# Tuning an antibody against a HicB-like antitoxin domain

The surface this antibody covers is mostly helical, with a short strand and loops alongside. It mixes acidic side chains with an arginine and a nonpolar patch around a phenylalanine. It belongs to a protein containing a HicB-like antitoxin domain.

Target sequence: MRYAIVIEKSESNFSAYVPDLPGCIATGATVAEVESEIREAIAFHLEGMREDGMPPPMPQSQVEYVDIAA

The binder is an antibody Fv, which starts as: VH: EVQLVESGAEVKKPGSSVKVSCKASGGTFIRYYISWVRQAPGQGLEWMGRIYAGNGKTRYAQKFQGRVTITADESTSTAYMELSSLRSEDTAVYYCARLAPPDDGGGMAYWGQGTTVTVSS VL: QSALTQPASVSGSLGQSVTISCTGTSSEFGDLGSVSWYQQHPGKAPNLMIYDSTRPSGVSNRFSGSKSGNTASLTISGLQAEDEADYYCSSSNEELYRVFGGGTKLTVL

Predicted complex (target, then binder):
């Protein structure tokens, strides 16, 4: 199962969130670190949903880059 | 390694509130799902609700909706359960429990020692 | 009452096997969500024994769990005196989130 993530650069670190899992976030000093942290955060989030008897949301989001003419 | 330490026993009057704490050690607190389960004397386990410490989101059993508030404080790695409008049938041992890490399967794998709350006039 | 039904008590002799059932009602549960089983000795906190069919590290392989539809079972083989305790199932769905069964007292004869 694949969930899209969005990584944002802040002044001091990187943060990530999961569009299809509201509230699932992570931070890290590098992109590689934040990818590792968000993978773990997703796993914990889904396990908690399973404990609550909630089906995991189907991944619906994709991240696309579009070219904008100047 | 992972430990949950609850606050001490309490004696309360009907109509008052109680707030039980659950201090977690080991691991990363924002990853914790902390559940609260109570057990009246001679009775079974009763799930009250839970919180995900990472985002503060809660779920409550319908029976306790409106009387229970579960919170978490990341700075102290402590979860709290507050039960209001206490009655004698709220006399019970209150446990906090933490969900197993994802790679360990599931279920409430770590439990506090229990907090006895006695409601009497 | 709980939406999960367990027998109030079961018994078995040393060395034998017993099975404890846990059944959801069709009006409240339908099929069970994830099922966990907890052992509780007097005066102690519950201890997780089984999650669906998985045993946590440190739990004897004498304990096994199964689930089909709205019914789950905990089987304890090779009964020992220390197995005498209360046993609770727990399951979930979207409406109830998480519920414990009423508990089963296991007596080892």
């Amino acid at each position: 199962m694949r969930y899209a993530i969005v990584i944002e650069k802040s002044e001091s670190n990187f943060s990530a969130y999961v569009p299809d899992l509201p509230g699932c976030i992570a931070t890290g000093a590098t992109v590689a670190e934040v990818e590792s942290e968000i993978r773990e955060a997703i796993a914990f989030h889904l396990e908690g949903m399973r404990e609550d008897g909630m089906p995991p949301p189907m991944p619906q989001s994709q991240v696309e880059y579009v070219d904008i003419a100047a | 390694e992972v430990q949950l330490v609850e606050s001490g026993a309490e004696v309360k009057k009907p109509g008052s509130s109680v707030k039980v704490s659950c201090k977690a050690s080991g691991g990363t607190f924002i990853r914790y799902y902390i559940s609260w389960v109570r057990q009246a004397p001679g009775q079974g386990l009763e799930w009250m609700g839970r919180i995900y410490a990472g985002n503060g989101k809660t779920r409550y059993a319908q029976k306790f909706q409106g009387r229970v508030t579960i919170t978490a404080d990341e700075s102290t790695s402590t979860a709290y359960m507050e039960l209001s409008s206490l009655r004698s049938e709220d006399t019970a041992v209150y446990y906090c429990a933490r969900l197993a890490p994802p790679d360990d399967g599931g279920g409430m794998a770590y439990w506090g020692q229990g907090t006895t709350v006695t409601v009497s006039s | 009452q709980s939406a999960l039904t367990q027998p109030a008590s079961v018994s078995g002799s040393l060395g034998q096997s017993v099975t404890i059932s846990c059944t959801g009602t069709s009006s409240e549960f339908g099929d069970l969500g994830s099922v966990s089983w907890y052992q509780q000795h007097p005066g102690k906190a519950p201890n997780l024994m089984i999650y669906d069919s998985t045993r946590p590290s440190g739990v004897s392989n004498r304990f096994s769990g199964s689930k089909s539809g709205n019914t789950a079972s905990l089987t304890i083989s090779g009964l020992q005196a220390e197995d005498e305790a209360d046993y609770y199932c727990s399951s979930s769905n979207e409406e109830l989130y998480r519920v414990f069964g009423g508990g089963t007292k296991l007596t080892v004869l």

Heavy-chain residues carry the prefix H:, light-chain residues carry L:, and target residues have no prefix. Numbering runs sequentially along each chain and follows no antibody scheme. No experiments stand behind the structures or binding outcomes here; all are computed predictions.

Round 1. L:Y97V is predicted to weaken binding relative to the starting design. The tyrosine, in CDR-L3, only grazes the target from E51 to M54, yet the valine variant cannot be placed on the target with confidence. Such faint contacts do not explain the loss, though valine, which branches close to the backbone, may suit the loop poorly. The starting design stays.

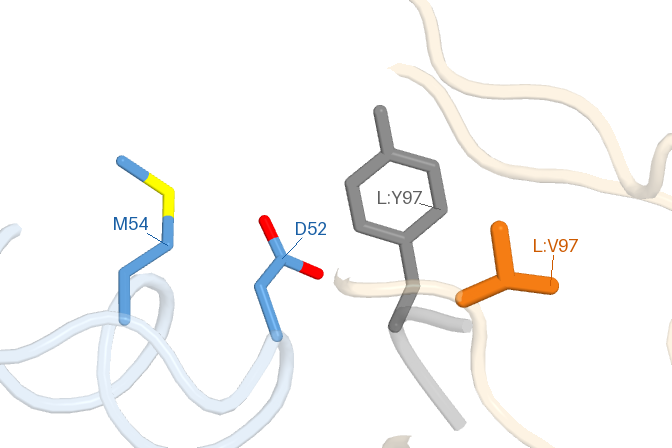
L:Y97V near D52 and M54, with the old side chain in gray, the new one in orange and target residues in blue. Here and below, any dashes link polar atoms that lie close in one sampled model; the text goes by what most predictions agree on, which may be fewer bonds.

Round 2. After H:R31F and H:A100G, predicted binding is far better than that of the starting design. In CDR-H1, H:R31 forms salt bridges with E37 and E40, hydrogen-bonds to the E37 backbone and rests against A41 and F44. Phenylalanine gives up the polar links and lies across A26, E40, A41 and F44, a largely nonpolar patch. In CDR-H3, the change to glycine trades a faint touch on E47 for one on F44, and may let the loop settle differently. Nearby, H:I30 now meets I25, H:Y32 meets F44, and H:Y52 hydrogen-bonds to H45. This round cannot divide the credit, and both mutations carry forward.

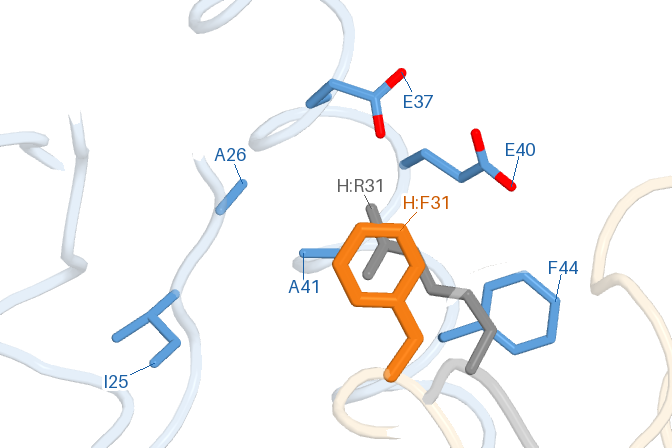
H:R31F among I25, A26, E37, E40, A41 and F44.

Round 3. The form with H:G107E and L:Y97P is expected to grip the target far less tightly than the best design so far. H:G107, in CDR-H3, sits just within reach of E47 and E51, while L:Y97 skims E51 through M54. The variant has no reliable pose. Glutamate may be repelled by the two target acids, and proline may distort CDR-L3. Neither is kept.

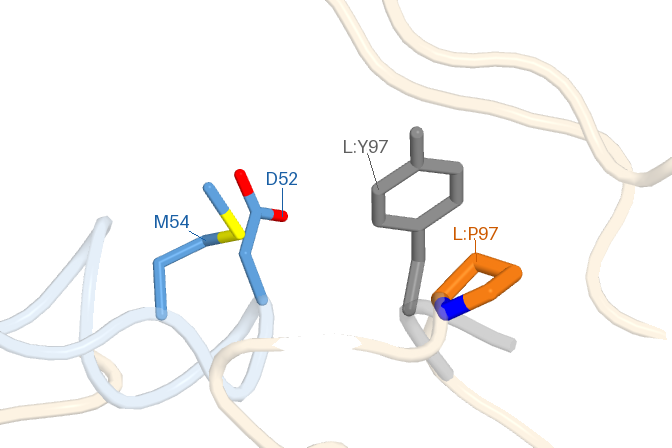
L:Y97P near D52 and M54, overlaid on the earlier design's pose.

Round 4. With H:M108H, modelled engagement with the target fades sharply. This CDR-H3 methionine only brushes E51, so lost contact hardly explains why the variant finds no convincing placement. Perhaps the flexible, nonpolar side chain supports the base of the loop in a way that a polar ring cannot. Methionine stays.

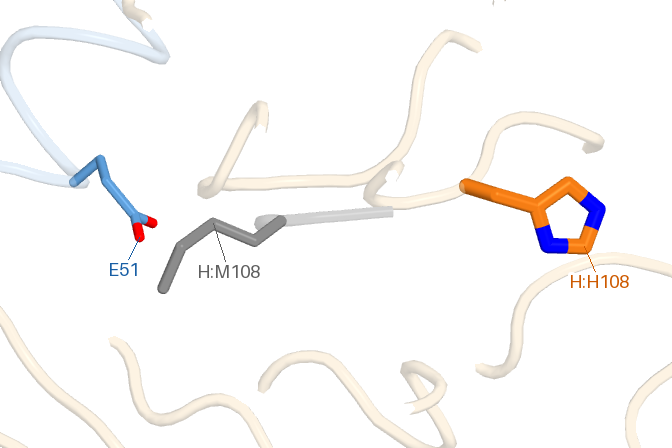
H:M108H beside E51, overlaid on the earlier design's pose.

Round 5. Versus the best design so far, the L:Y51H variant is predicted to be the stronger binder. This framework tyrosine hydrogen-bonds to E47 and leans on E47 and R50. The smaller histidine hydrogen-bonds to R50 instead, while H:L99 gains contact with F44 and L:Y97 with M54. A shorter polar side chain may fit better beside the target's arginine and let neighboring loops close in. The mutation is kept.

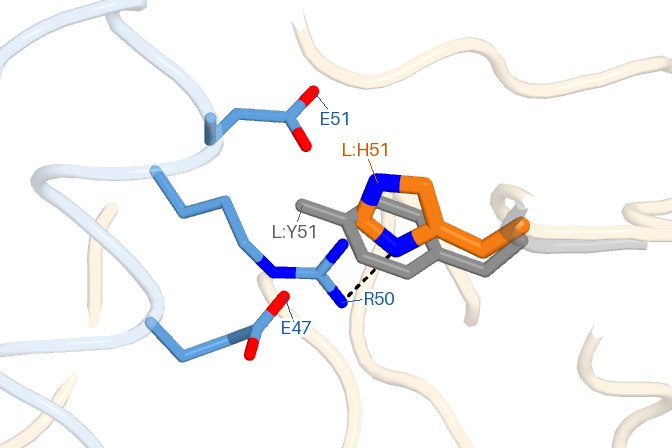
L:Y51H with E47, R50 and E51.

Round 6. H:Y32S weakens computed binding. The CDR-H1 tyrosine rests against F44, whereas serine makes no lasting target contact. Its neighbors also let go: H:I30 loses I25, H:F31 loses A26, and H:Y33 loses its hydrogen bond to the G48 backbone. New contacts, from H:Y33 to E51 and from H:Y52 to the backbones of H45 and G48, apparently do not compensate. The ring seems both to cover F44 and to position its loop, and it is retained.

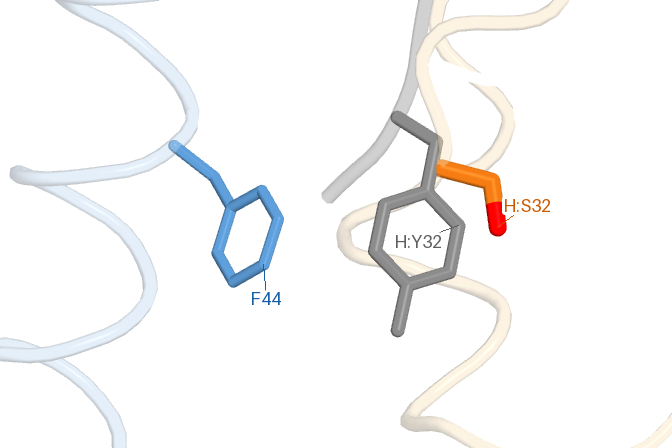
H:Y32S beside F44.

Round 7. After H:R50L, predicted binding is far worse than that of the best design so far. This CDR-H2 arginine forms a salt bridge with the target's D52. Leucine has neither the charge nor the reach to replace it, and no dependable pose emerges. Because the mutation comes alone, it is good evidence that the arginine matters, probably through that charge pair. H:R50 stays.

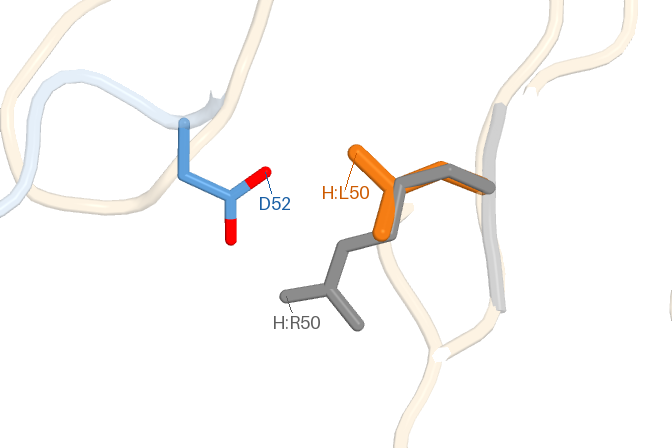
H:R50L beside D52, overlaid on the earlier design's pose.

Round 8. The form carrying H:G105L and L:S34R is modelled as holding the target far less tightly. H:G105 in CDR-H3 lightly touches E47 and R50, and L:S34 in CDR-L1 sits against R50 and hydrogen-bonds to its backbone. With both enlarged, the binder's position becomes uncertain. Crowding is a plausible cause, as is placing a positive charge beside R50, but the two mutations cannot be separated. Both are dropped.

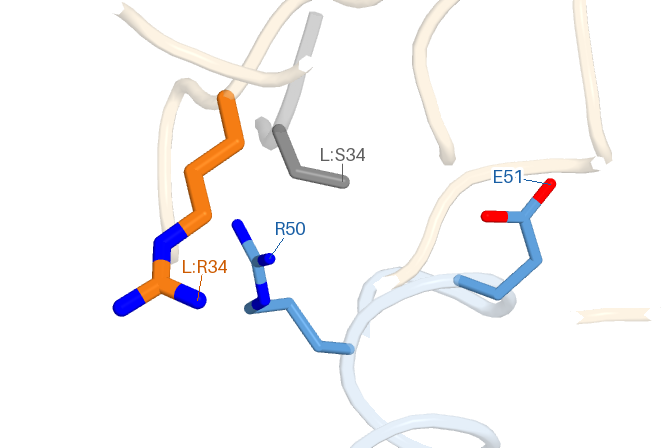
L:S34R near R50 and E51, overlaid on the earlier design's pose.

Round 9. With H:Y33V, H:R50E and L:Y97F, engagement is expected to fall steeply. H:Y33 in CDR-H1 lies against G48 and D52, hydrogen-bonding to the former's backbone and the latter's side chain. H:R50 pairs with D52, and L:Y97 contacts M54. The variant yields no trustworthy pose. Valine lacks the tyrosine's hydroxyl, and glutamate would face D52 with a like charge, so these look more suspect than the mild light-chain change. None is kept.

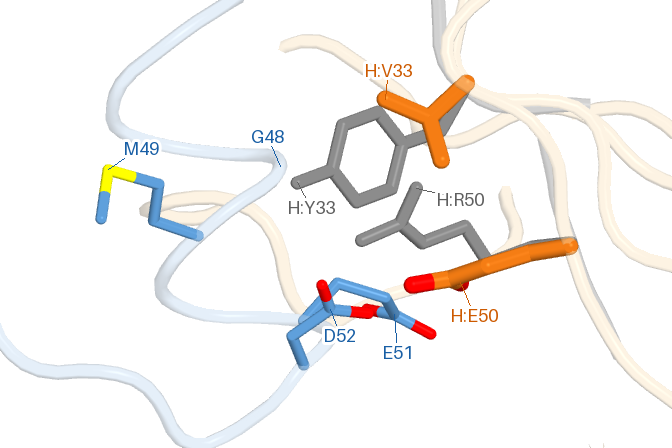
H:Y33V and H:R50E near G48, M49, E51 and D52, overlaid on the earlier design's pose.

Round 10. Against the best design so far, the variant with H:F31N, H:Y33I and L:N93L is predicted to be much the weaker binder. Asparagine removes the ring covering A26, E40, A41 and F44, and isoleucine cannot reproduce the tyrosine's hydrogen bonds to G48 and D52. L:N93, in CDR-L3, has only glancing contact with D52 and G53. The new complex is too uncertain to show which change matters most, and all three are discarded.

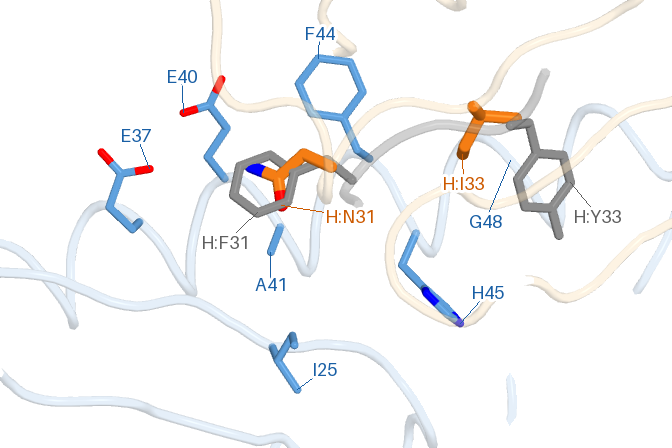
H:F31N and H:Y33I with I25, E37, E40, A41, F44, H45 and G48.

Round 11. Together, H:F31W, H:G105N and H:M108K greatly weaken predicted binding. Tryptophan brings a larger ring to the F44 patch, asparagine adds a side chain near E47 and R50, and lysine puts a charge in place of the methionine near E51. No clear binding arrangement results. Round 4 makes the loss of methionine a reasonable suspect, though any of the three could contribute. The design is left unchanged.

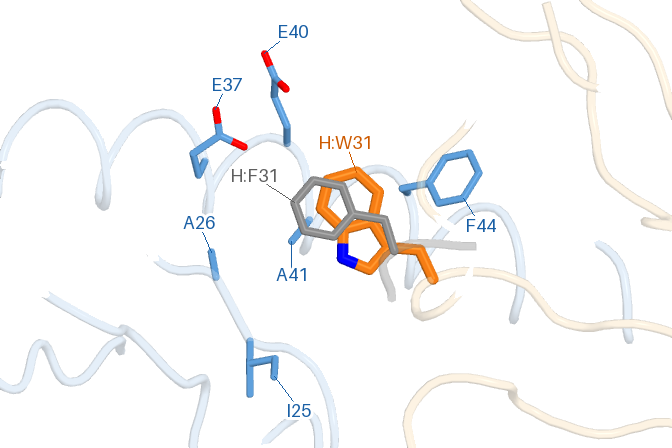
H:F31W among I25, A26, E37, E40, A41 and F44.

Round 12. After H:F31R, computed binding is on par with that of the best design so far. Arginine regains its salt bridges to E37 and E40 and its bond to the E37 backbone, while still lying against E40, A41 and F44. The A26 contact goes, as does that between H:L99 and F44. Charge pairing and ring packing appear to be a roughly even trade here. This hints that H:A100G mattered in round 2, although the light chain has since changed. Phenylalanine stays.

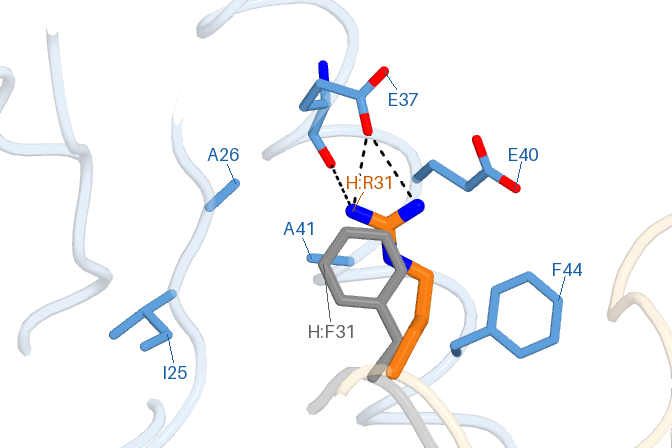
H:F31R among I25, A26, E37, E40, A41 and F44.

Round 13. The form with H:F31Y and L:Y97M is predicted to grip the target more tightly. Tyrosine preserves the ring's contacts and adds hydrogen bonds to the side chain and backbone of E37. L:M97 has no steady hold on the target, but its neighbor L:L96 now settles against G53 and M54. Meanwhile, L:E94 leaves M54 and P55, and H:N55 loses a hydrogen bond to the P22 backbone. The gain could come from the new bonds, the rearranged CDR-L3 contacts or both. Both mutations carry forward.

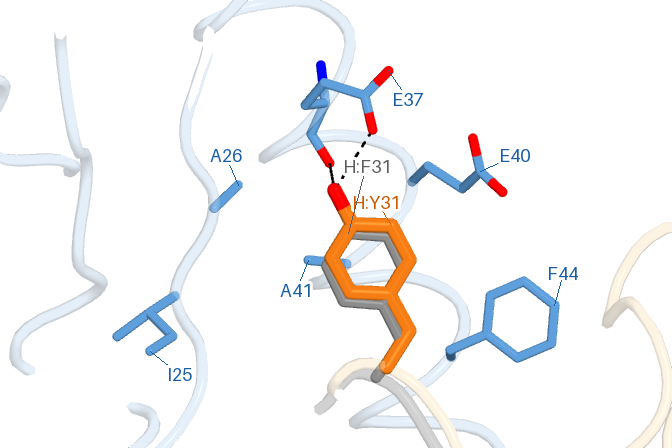
H:F31Y among I25, A26, E37, E40, A41 and F44.

Round 14. With H:Y31F, H:K57E and L:H51E, modelled engagement strengthens. Phenylalanine loses the hydrogen bonds to E37 but still touches it and the rest of the patch. H:57, in CDR-H2, makes no persistent target contact as either lysine or glutamate. L:E51 replaces histidine's hydrogen bond to R50 with a salt bridge, at the price of sitting near the target's own E47 and E51. That bridge is the most visible explanation, though no variant tests it alone. All three mutations are kept.

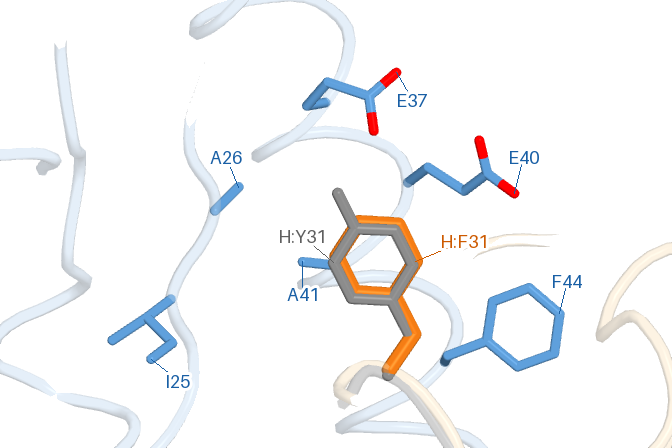
H:Y31F among I25, A26, E37, E40, A41 and F44.

Round 15. Compared with the best design so far, the variant with H:Y33F, H:L99V and L:S92D is expected to be a far weaker binder. Phenylalanine lacks the hydroxyl that H:Y33 offers to G48 and D52. Valine shortens a CDR-H3 leucine that spans F44, E47 and E51. Aspartate replaces a CDR-L3 serine that hydrogen-bonds to the backbones of E51 and D52, bringing negative charge toward two acids. Each could hurt, and with no credible pose none can be singled out. All are dropped.

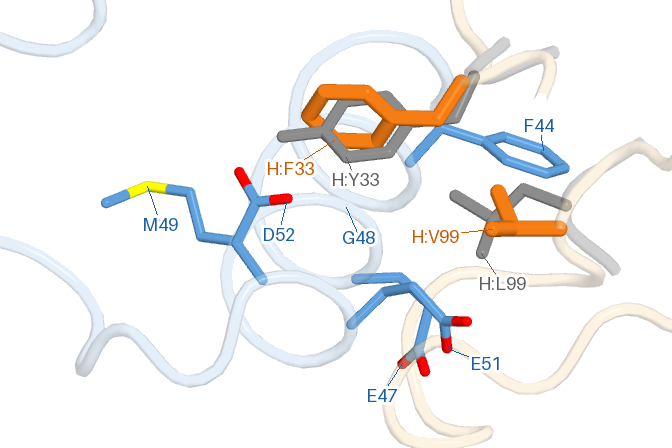
H:Y33F and H:L99V near F44, E47, G48, M49, E51 and D52, overlaid on the earlier design's pose.

The best design overall is the one from round 14, predicted to bind far better than the start and with a confidently modelled interface. It differs from the start by H:R31F, H:K57E, H:A100G, L:Y51E and L:Y97M.

Final sequence: VH: EVQLVESGAEVKKPGSSVKVSCKASGGTFIFYYISWVRQAPGQGLEWMGRIYAGNGETRYAQKFQGRVTITADESTSTAYMELSSLRSEDTAVYYCARLGPPDDGGGMAYWGQGTTVTVSS VL: QSALTQPASVSGSLGQSVTISCTGTSSEFGDLGSVSWYQQHPGKAPNLMIEDSTRPSGVSNRFSGSKSGNTASLTISGLQAEDEADYYCSSSNEELMRVFGGGTKLTVL

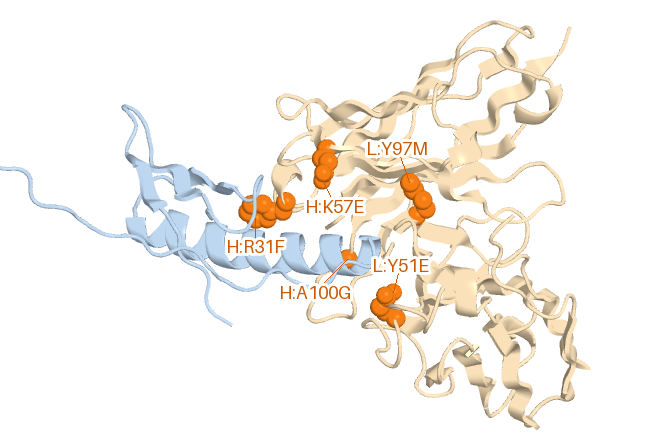
The whole final complex, with the target in pale blue, the binder in pale orange and side chains that differ from the start as orange spheres.

The predictions favor a binder that surrounds F44 with nonpolar surface, supplied here by H:F31, H:Y32, H:L99 and H:P102. Position H:31 accepts phenylalanine, tyrosine or arginine, while H:32 does better with its ring than with serine. Beside this patch, H:I30 covers I25 and H:Y52 hydrogen-bonds to H45.

They also favor matching the target's charges locally. D52 pairs with H:R50 and H:R59 and takes a hydrogen bond from H:Y33. E51 pairs with L:R98, and the small, neutral L:S92 bonds to the backbone of both acids. The target's R50 is met by the acidic L:E51 and L:D52, with the compact L:S34 and H:G105 close by.

The changes most clearly disfavored are leucine at H:50, histidine at H:108, serine at H:32 and valine at L:97, each tested alone. Evidence from combined mutations also cautions against replacing H:Y33, adding bulk around R50, or putting acids at H:107 and L:92. Even residues that scarcely reach the target, such as H:M108, can matter greatly to predicted binding.